Engineer: A tryptophan on one of the target's strands lies against the first helix of our three-helix minibinder. The target is a Nudix hydrolase domain-containing protein from Saccharomycetales.

Its sequence is MTSEPRLKYTLGFIYCKENNKVLLLNRTKAPWMGKWNGVGGKLEPLETPLECIQRETLEETGLSISNYQGRGVLTWDVTNGDSTEIGGLYLFTAEVTLEQYHEYKTPLIFSREGILDWKDWAWAIHEDNLGIVDNIKLLFKSLLSSKEDDLYTVKYVDHSLVSWVHFPGRNLKYPF

The binder starts as SDDDKLSLSDYFGEFMMDNSVQVMASMAAASSSSSEGVREALMKQFSANFKEYLDEKKAEARR

In silico complex, binder last:
Amino acid sequence: MTSEPRLKYTLGFIYCKENNKVLLLNRTKAPWMGKWNGVGGKLEPLETPLECIQRETLEETGLSISNYQGRGVLTWDVTNGDSTEIGGLYLFTAEVTLEQYHEYKTPLIFSREGILDWKDWAWAIHEDNLGIVDNIKLLFKSLLSSKEDDLYTVKYVDHSLVSWVHFPGRNLKYPF
Amino acid sequence: SDDDKLSLSDYFGEFMMDNSVQVMASMAAASSSSSEGVREALMKQFSANFKEYLDEKKAEARR
Repeated sequence: MTSEPRLKYTLGFIYCKENNKVLLLNRTKAPWMGKWNGVGGKLEPLETPLECIQRETLEETGLSISNYQGRGVLTWDVTNGDSTEIGGLYLFTAEVTLEQYHEYKTPLIFSREGILDWKDWAWAIHEDNLGIVDNIKLLFKSLLSSKEDDLYTVKYVDHSLVSWVHFPGRNLKYPF
Repeated sequence: SDDDKLSLSDYFGEFMMDNSVQVMASMAAASSSSSEGVREALMKQFSANFKEYLDEKKAEARR
């Protein structure tokens, strides 16, 4: 066991490859209404990232998922004046079979804070602009090719997001 | 106490967990697009959404 820094969150996407479905959680309370998310949450003390995403998945969906793959990390550098803080999350995906897909009926309110639903990878976040129709498809193309040493990073400075970049192979600090 | 006070990075993390699909899909789209205007618009939208989130969290923190 190392004493290296750890990221505080996990984020996981459960998907059925055979029919291109991903299980997402939509919180129905303002101001987050209409936003779809993966499952996940904060690591508890002494919890590995894998243990965390498995626990959060069970809590949020009722599913016991044992085959999560690590897909790298997403970090954020948050600067406010002279102070910069670094946070982040561990990314996971888990494939389910078509039978498991059919057995898990959606839409479903399991955790009472939102709606679980299987969404098609071709489902687009509706944008009035130019070429963003397949956003979820592009997300999953990126995630399914990512490895534990992939780094996704964003920088937020003084009220603005100023960069976001994907660096394959550059997660050198946050082992799974 | 300070145990109850969330830093800006903590709020950013909570916002990220509630907006993960939109953020990551936007990153993937921006990486595959040559349009600077699309990237700037998406980043500006994120910034505005996070500011709205922070304002709501401050309002909730009032009694």

Analyst: That tryptophan is the target's Trp76. The binder's second helix lies near target Asn37 and Leu139, and its third along the strand bearing Leu161. All structures and binding effects here are computed, not measured.

Engineer: Take M43R in helix 3, where methionine rests against the target's Leu161, Val162, Ser163 and Trp164. What happens?

Analyst: The modelled interface improves, and this variant becomes the working design. Arg43 keeps only Leu161, but binder Glu14 gains a hydrogen bond to target Tyr9, and binder Val21 a backbone bond to Trp36. The benefit may come from the binder settling differently.

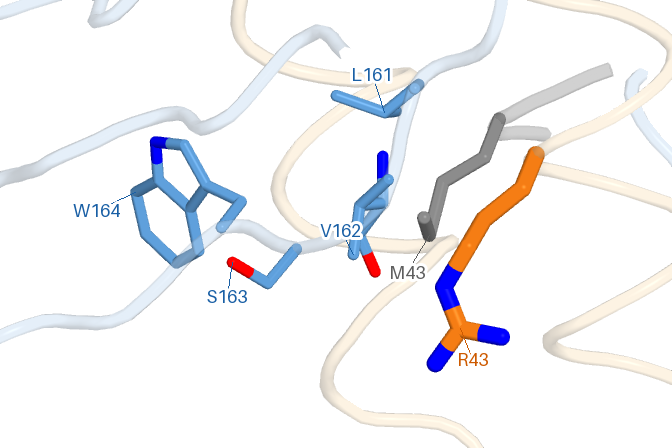
M43R beside target Leu161, Val162, Ser163 and Trp164, with the old side chain gray, the new one orange and target residues blue. The close-ups each come from a single predicted structure, whose polar contacts are dashed; the description keeps to bonds found in a majority of the models.

Engineer: And M27L? That helix 2 methionine touches target Val154 and Trp164.

Analyst: The modelled interface deteriorates, so Met27 stays. Leucine trades Val154 for Tyr152, and binder Asp18 loses its backbone bond to target Asn37. Branched leucine may fit differently from flexible methionine.

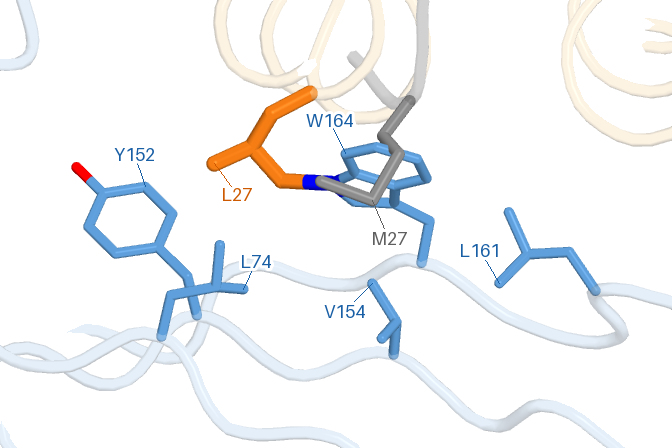
M27L among target Leu74, Tyr152, Val154, Leu161 and Trp164.

Engineer: What about S7Y, at the loop serine that hydrogen-bonds to target Glu85?

Analyst: The modelled interface deteriorates sharply, with no reliable placement for the binder, and the swap is dropped. Tyrosine may be too long to stand in for serine's hydroxyl.

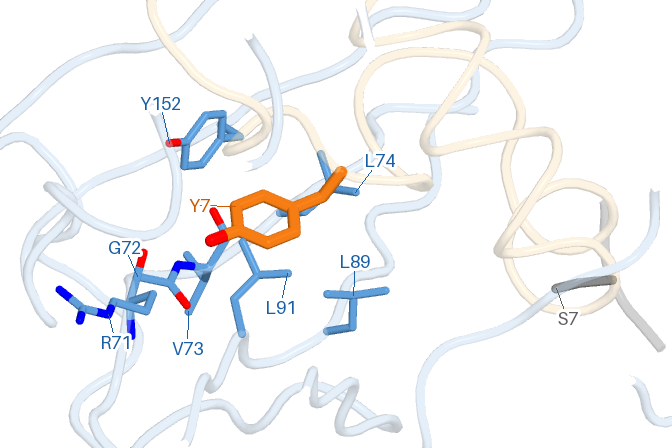
S7Y laid onto the earlier design's pose, with target residues including Leu74, Leu89 and Tyr152.

Engineer: Q22R/A25V/A28F/A29Y changes helix 2. Gln22 grazes target Trp36 and Asn129, and Ala25 grazes Asn135, Ile136 and Leu139. Ala28 meets Trp164, and Ala29 meets Asn135.

Analyst: The binding mode becomes uncertain and the modelled interface deteriorates greatly, so none is kept. Enlarging three alanines probably crowds this face, though no one swap can be blamed.

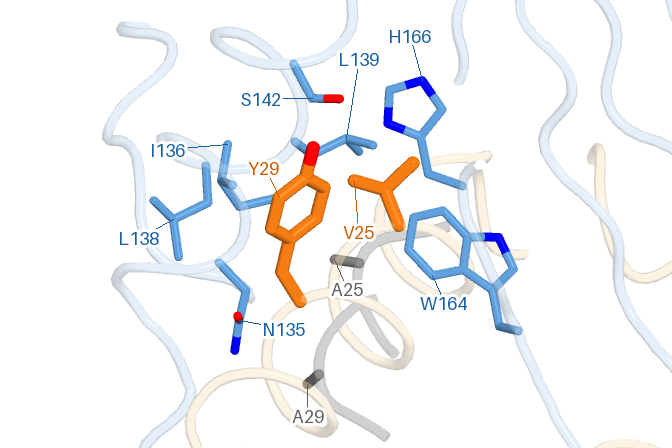
A29Y and A25V laid onto the earlier design's pose, with target residues including Asn135, Leu139 and Trp164.

Engineer: How does D18T/V21F/Q22L/L42F fare? Asp18's backbone bonds to target Asn37, and Val21 sits against Leu24, Trp36 and Asn37. Gln22 skims Trp36 and Asn129, while Leu42 touches Leu130.

Analyst: The modelled interface is about level, and the working design stands. The binder shifts. Thr18 retains the backbone bond and adds target Trp32, while Phe21 reaches Ile125 and Asp128 but loses the backbone bond to Trp36. Leu22 finds Leu130, and Phe42 finds Leu161 and Trp164. Gains and losses seem to cancel.

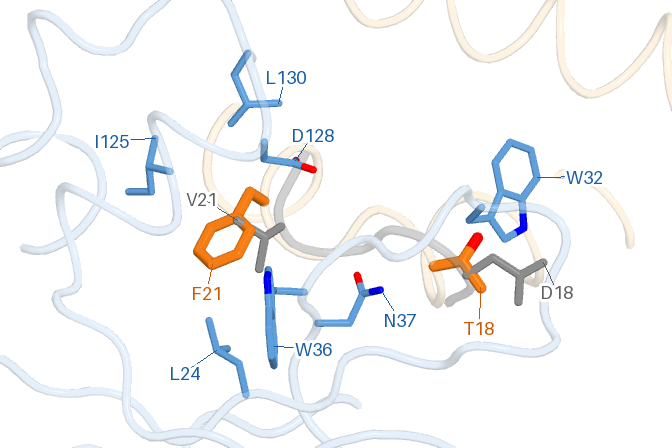
V21F and D18T with target residues including Leu24, Trp32, Trp36 and Asn37.

Engineer: Consider F12Y/E14H/R43P/F50L. Phe12 lies against target Trp76 and Tyr156, and Glu14 bonds to Tyr9 and pairs with Lys42. Arg43 touches Leu161, and Phe50 touches Tyr156.

Analyst: The modelled interface deteriorates badly, and the set is discarded. In a shifted pose, Tyr12 bonds to target His159 and Leu50 keeps Tyr156, but His14 loses both polar links and Pro43 has no lasting contact. The missing salt bridge could matter, as could proline's tendency to break helices.

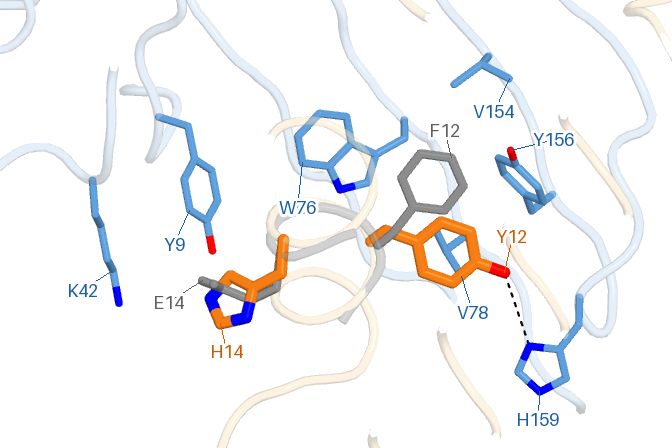
F12Y and E14H with target residues including Tyr9, Lys42, Trp76 and His159.

Engineer: What of A25S/K51N? Ala25 only brushes target Asn135, Ile136 and Leu139, and Lys51 in helix 3 has no steady partner.

Analyst: With this pair the modelled interface improves, and both enter the working design. Ser25 lies against target Asp134, while Asn51 hydrogen-bonds to Tyr156 and the backbone of His159. A short amide suits those polar groups and plausibly helps, but its share isn't isolated.

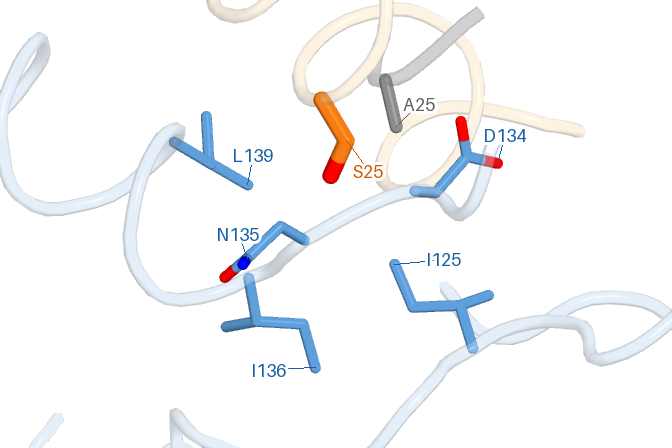
A25S near target Ile125, Asp134, Asn135, Ile136 and Leu139.

Engineer: Then F12I/S26A/A30S/Q45L. Phe12 now covers target Trp76, Val78, Val154 and Tyr156. Ser26 bonds to Asp134, both it and Ala30 touch Trp164, and Gln45 makes no regular contact.

Analyst: The modelled interface deteriorates, so we keep what we had. Ile12 loses both valines, and Ala26 cannot bond to Asp134. That apparently outweighs Ser30's new bond to Trp164 and Leu45's contacts with Asn129 and Leu130.

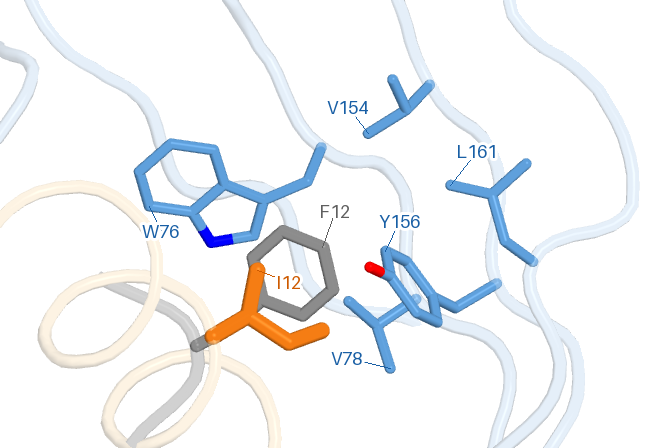
F12I against target Trp76, Val78, Val154, Tyr156 and Leu161.

Engineer: Suppose it's F12I/D18S/N19I/M24I. Phe12 covers that same patch, the backbones of Asp18 and Asn19 bond to target Asn37, and Met24 contacts Leu91 and Leu139.

Analyst: No trustworthy pose emerges, and the modelled interface deteriorates severely. The variant is set aside. Isoleucine branches close to the backbone, so three of them may distort the helices and the turn between them.

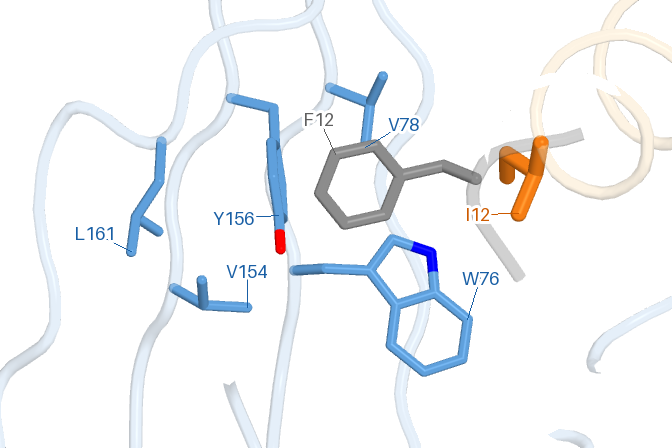
F12I with target Trp76, Val78, Val154, Tyr156 and Leu161.

Engineer: And G13L/Q45W? Gly13 in helix 1 just reaches target Tyr9 and Trp76, while Gln45 has no stable contact.

Analyst: The modelled interface deteriorates steeply, leaving the binder's position in doubt, and neither is retained. Glycine may allow a close approach that leucine blocks, although the bulky tryptophan could also be responsible.

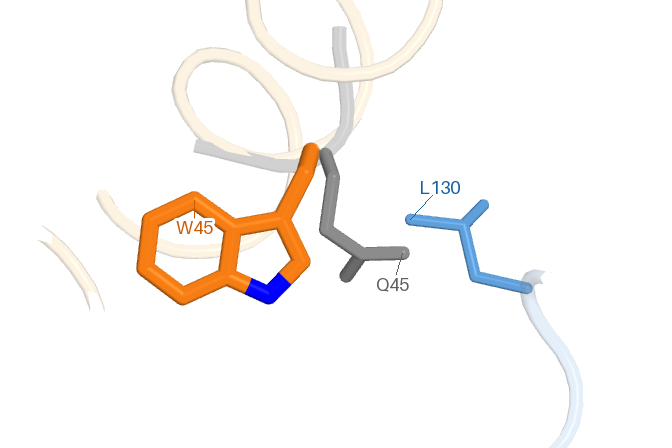
Q45W laid onto the earlier design's pose, near target Leu130.

Engineer: How about F12M/M16F/Q22E/E40A? Phe12 has its four target partners, and Met16 touches Leu74 and Trp76. Gln22 grazes Lys35 and Asp134, while Glu40 has no lasting contact.

Analyst: The modelled interface improves, making this the working design. Met12 holds target Trp76, Val78 and Tyr156, Phe16 adds Leu89, and Glu22 forms a salt bridge with Lys35. Ala40 stays clear of the target. Fuller hydrophobic packing and the charge pair may both contribute.

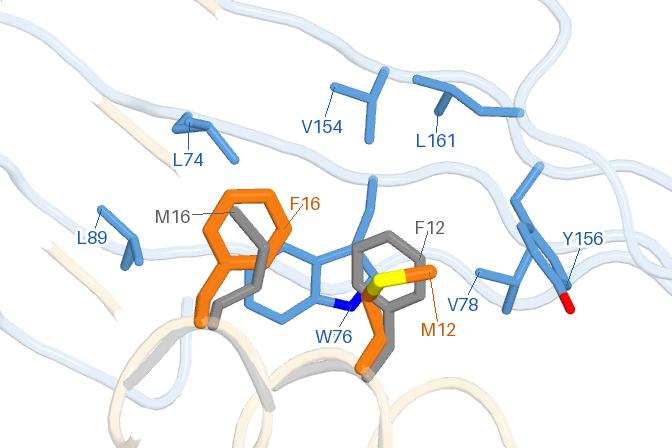
F12M and M16F with target residues including Leu74, Trp76, Leu89 and Tyr156.

Engineer: What does M12Y do alone, given methionine's contacts with target Trp76, Val78 and Tyr156?

Analyst: The modelled interface deteriorates heavily, so Met12 remains. Tyrosine touches the same three, but binder Leu8 loses its backbone bond to target Glu85, and binder Asn51 its packing against His159. The direct contacts don't explain it. Perhaps the hydroxyl-tipped ring displaces its neighbours.

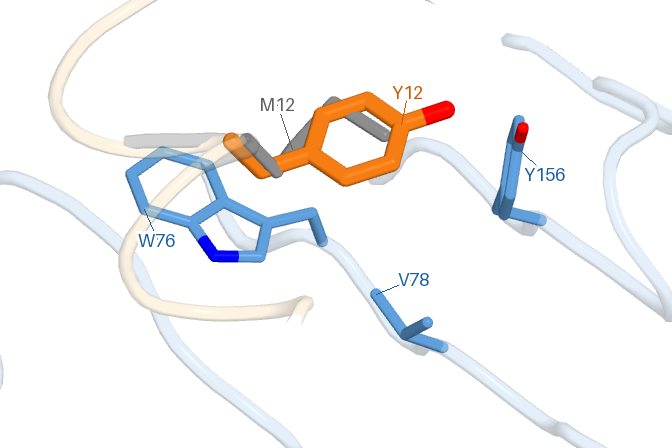
M12Y beside target Trp76, Val78 and Tyr156.

Engineer: Take F16Y/M17L/A29Y/K57E. Phe16 contacts target Leu74, Trp76 and Leu89, and Met17 contacts Tyr9, Leu11 and Gly40. Ala29 skims Ile132 and Leu138, while Lys57 skims Ala30 and Pro31.

Analyst: The modelled interface deteriorates drastically, without a dependable pose, and nothing carries forward. A hydroxyl among those leucines could be costly, and Tyr29 has now appeared in two poorly placed variants, but the cause is unresolved.

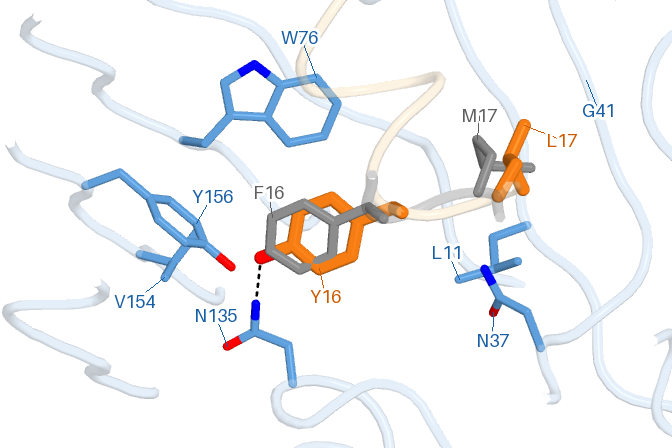
M17L and F16Y with target residues including Leu11, Asn37 and Trp76.

Engineer: And N19M/M27L? Asn19, between the first two helices, bonds through its backbone to target Asn37. Met27 touches Val154 and Trp164.

Analyst: Here the modelled interface deteriorates, and both are left out. Met19 keeps the bond and adds target Trp32 and Lys35, while Leu27 keeps both partners. Binder Leu8 loses target Tyr156, but the contacts otherwise offer little explanation.

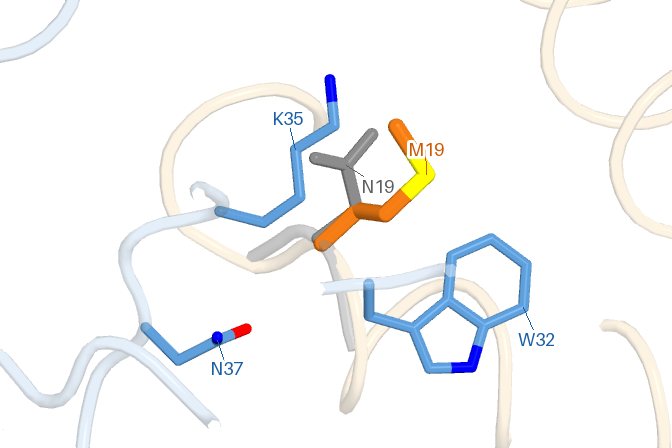
N19M beside target Trp32, Lys35 and Asn37.

Engineer: What about M27L/S32A? Met27 has those same partners, and Ser32 in helix 2 lightly touches target Leu138.

Analyst: The modelled interface is essentially unchanged, as is the working design. Leu27 exchanges target Val154 for Tyr152, and Ala32 settles against Leu138. That small nonpolar contact may offset a cost from leucine.

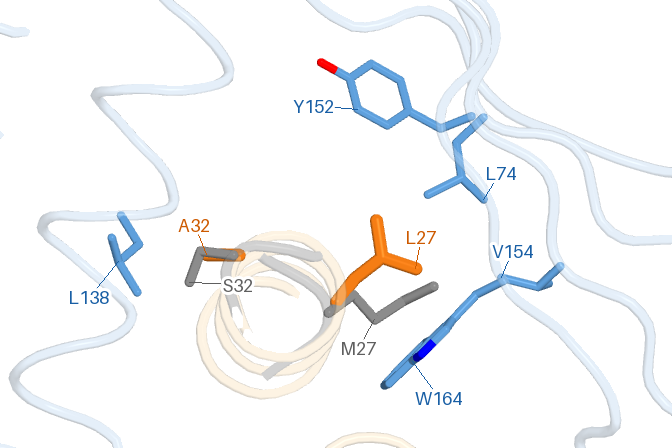
M27L and S32A with target Leu74, Leu138, Tyr152, Val154 and Trp164.

Engineer: Consider L8I/F16D/F46Y/E60I. Leu8 touches target Val78 and Tyr156 and bonds through its backbone to Glu85. Phe16 sits by Leu74, Trp76 and Leu89, Phe46 meets Leu161, and Glu60 grazes Ala30 and Pro31.

Analyst: The pose cannot be pinned down, and the modelled interface deteriorates markedly. None is adopted. Aspartate's charge in a hydrophobic patch is the likeliest cause, though it isn't tested alone.

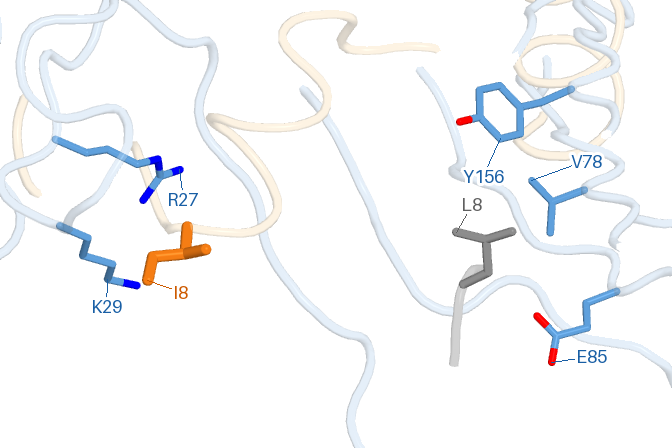
L8I laid onto the earlier design's pose, with target residues including Val78, Glu85 and Tyr156.

Engineer: And D10E, at the helix 1 aspartate paired with target Lys8?

Analyst: The modelled interface holds steady, and Asp10 stays. Glutamate makes the same salt bridge, suggesting that charge matters more than length there.

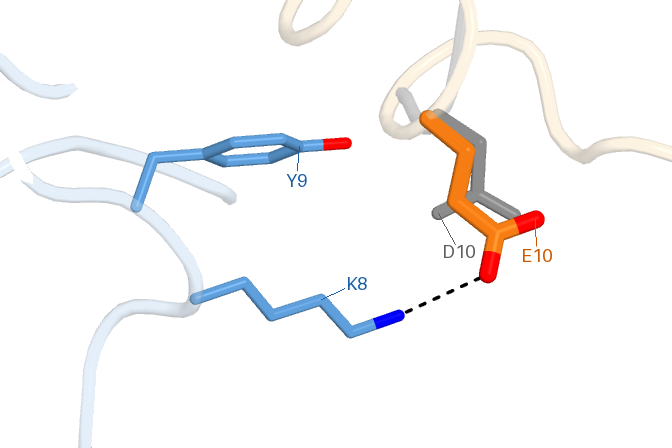
D10E near target Lys8 and Tyr9.

Engineer: Which design comes out best overall?

Analyst: The one carrying F12M/M16F/Q22E/A25S/E40A/M43R/K51N. Its modelled interface improves greatly on the start, and its pose is confidently predicted.

Its sequence is SDDDKLSLSDYMGEFFMDNSVEVMSSMAAASSSSSEGVRAALRKQFSANFNEYLDEKKAEARR

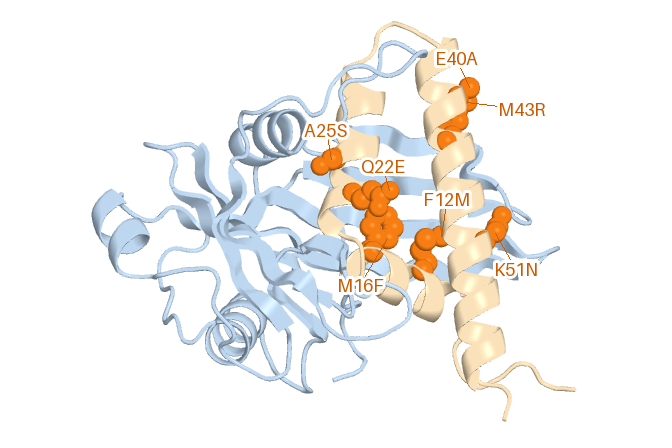
The whole final complex, with the target pale blue, the binder pale orange and side chains that differ from the start as orange spheres.

Engineer: So what does this target want from a binder?

Analyst: The predictions favor a hydrophobic helix 1 face, with Leu8, Met12 and Phe16 over the target's Trp76 region and Met17 against Tyr9 and Leu11. Binder residues 18 to 21 hold target Trp36 and Asn37 through backbone bonds. Binder Met24 and Met27 supply flexible nonpolar packing against target Leu91 and Trp164, while Phe46 and Phe50 cover Leu161 and Tyr156.

Around that core, they favor acids at binder positions 10, 14 and 22, facing target Lys8, Lys42 and Lys35. Asparagine at 51 bonds to target Tyr156 and His159, and arginine is preferred to methionine at 43.

They disfavor tyrosine at binder positions 7 and 12, and leucine at 27 brings no gain. With less certainty, since those swaps come in groups, they argue against isoleucine at 12, polar groups at 16, proline at 43, and bulk at 13, 25, 28 and 29.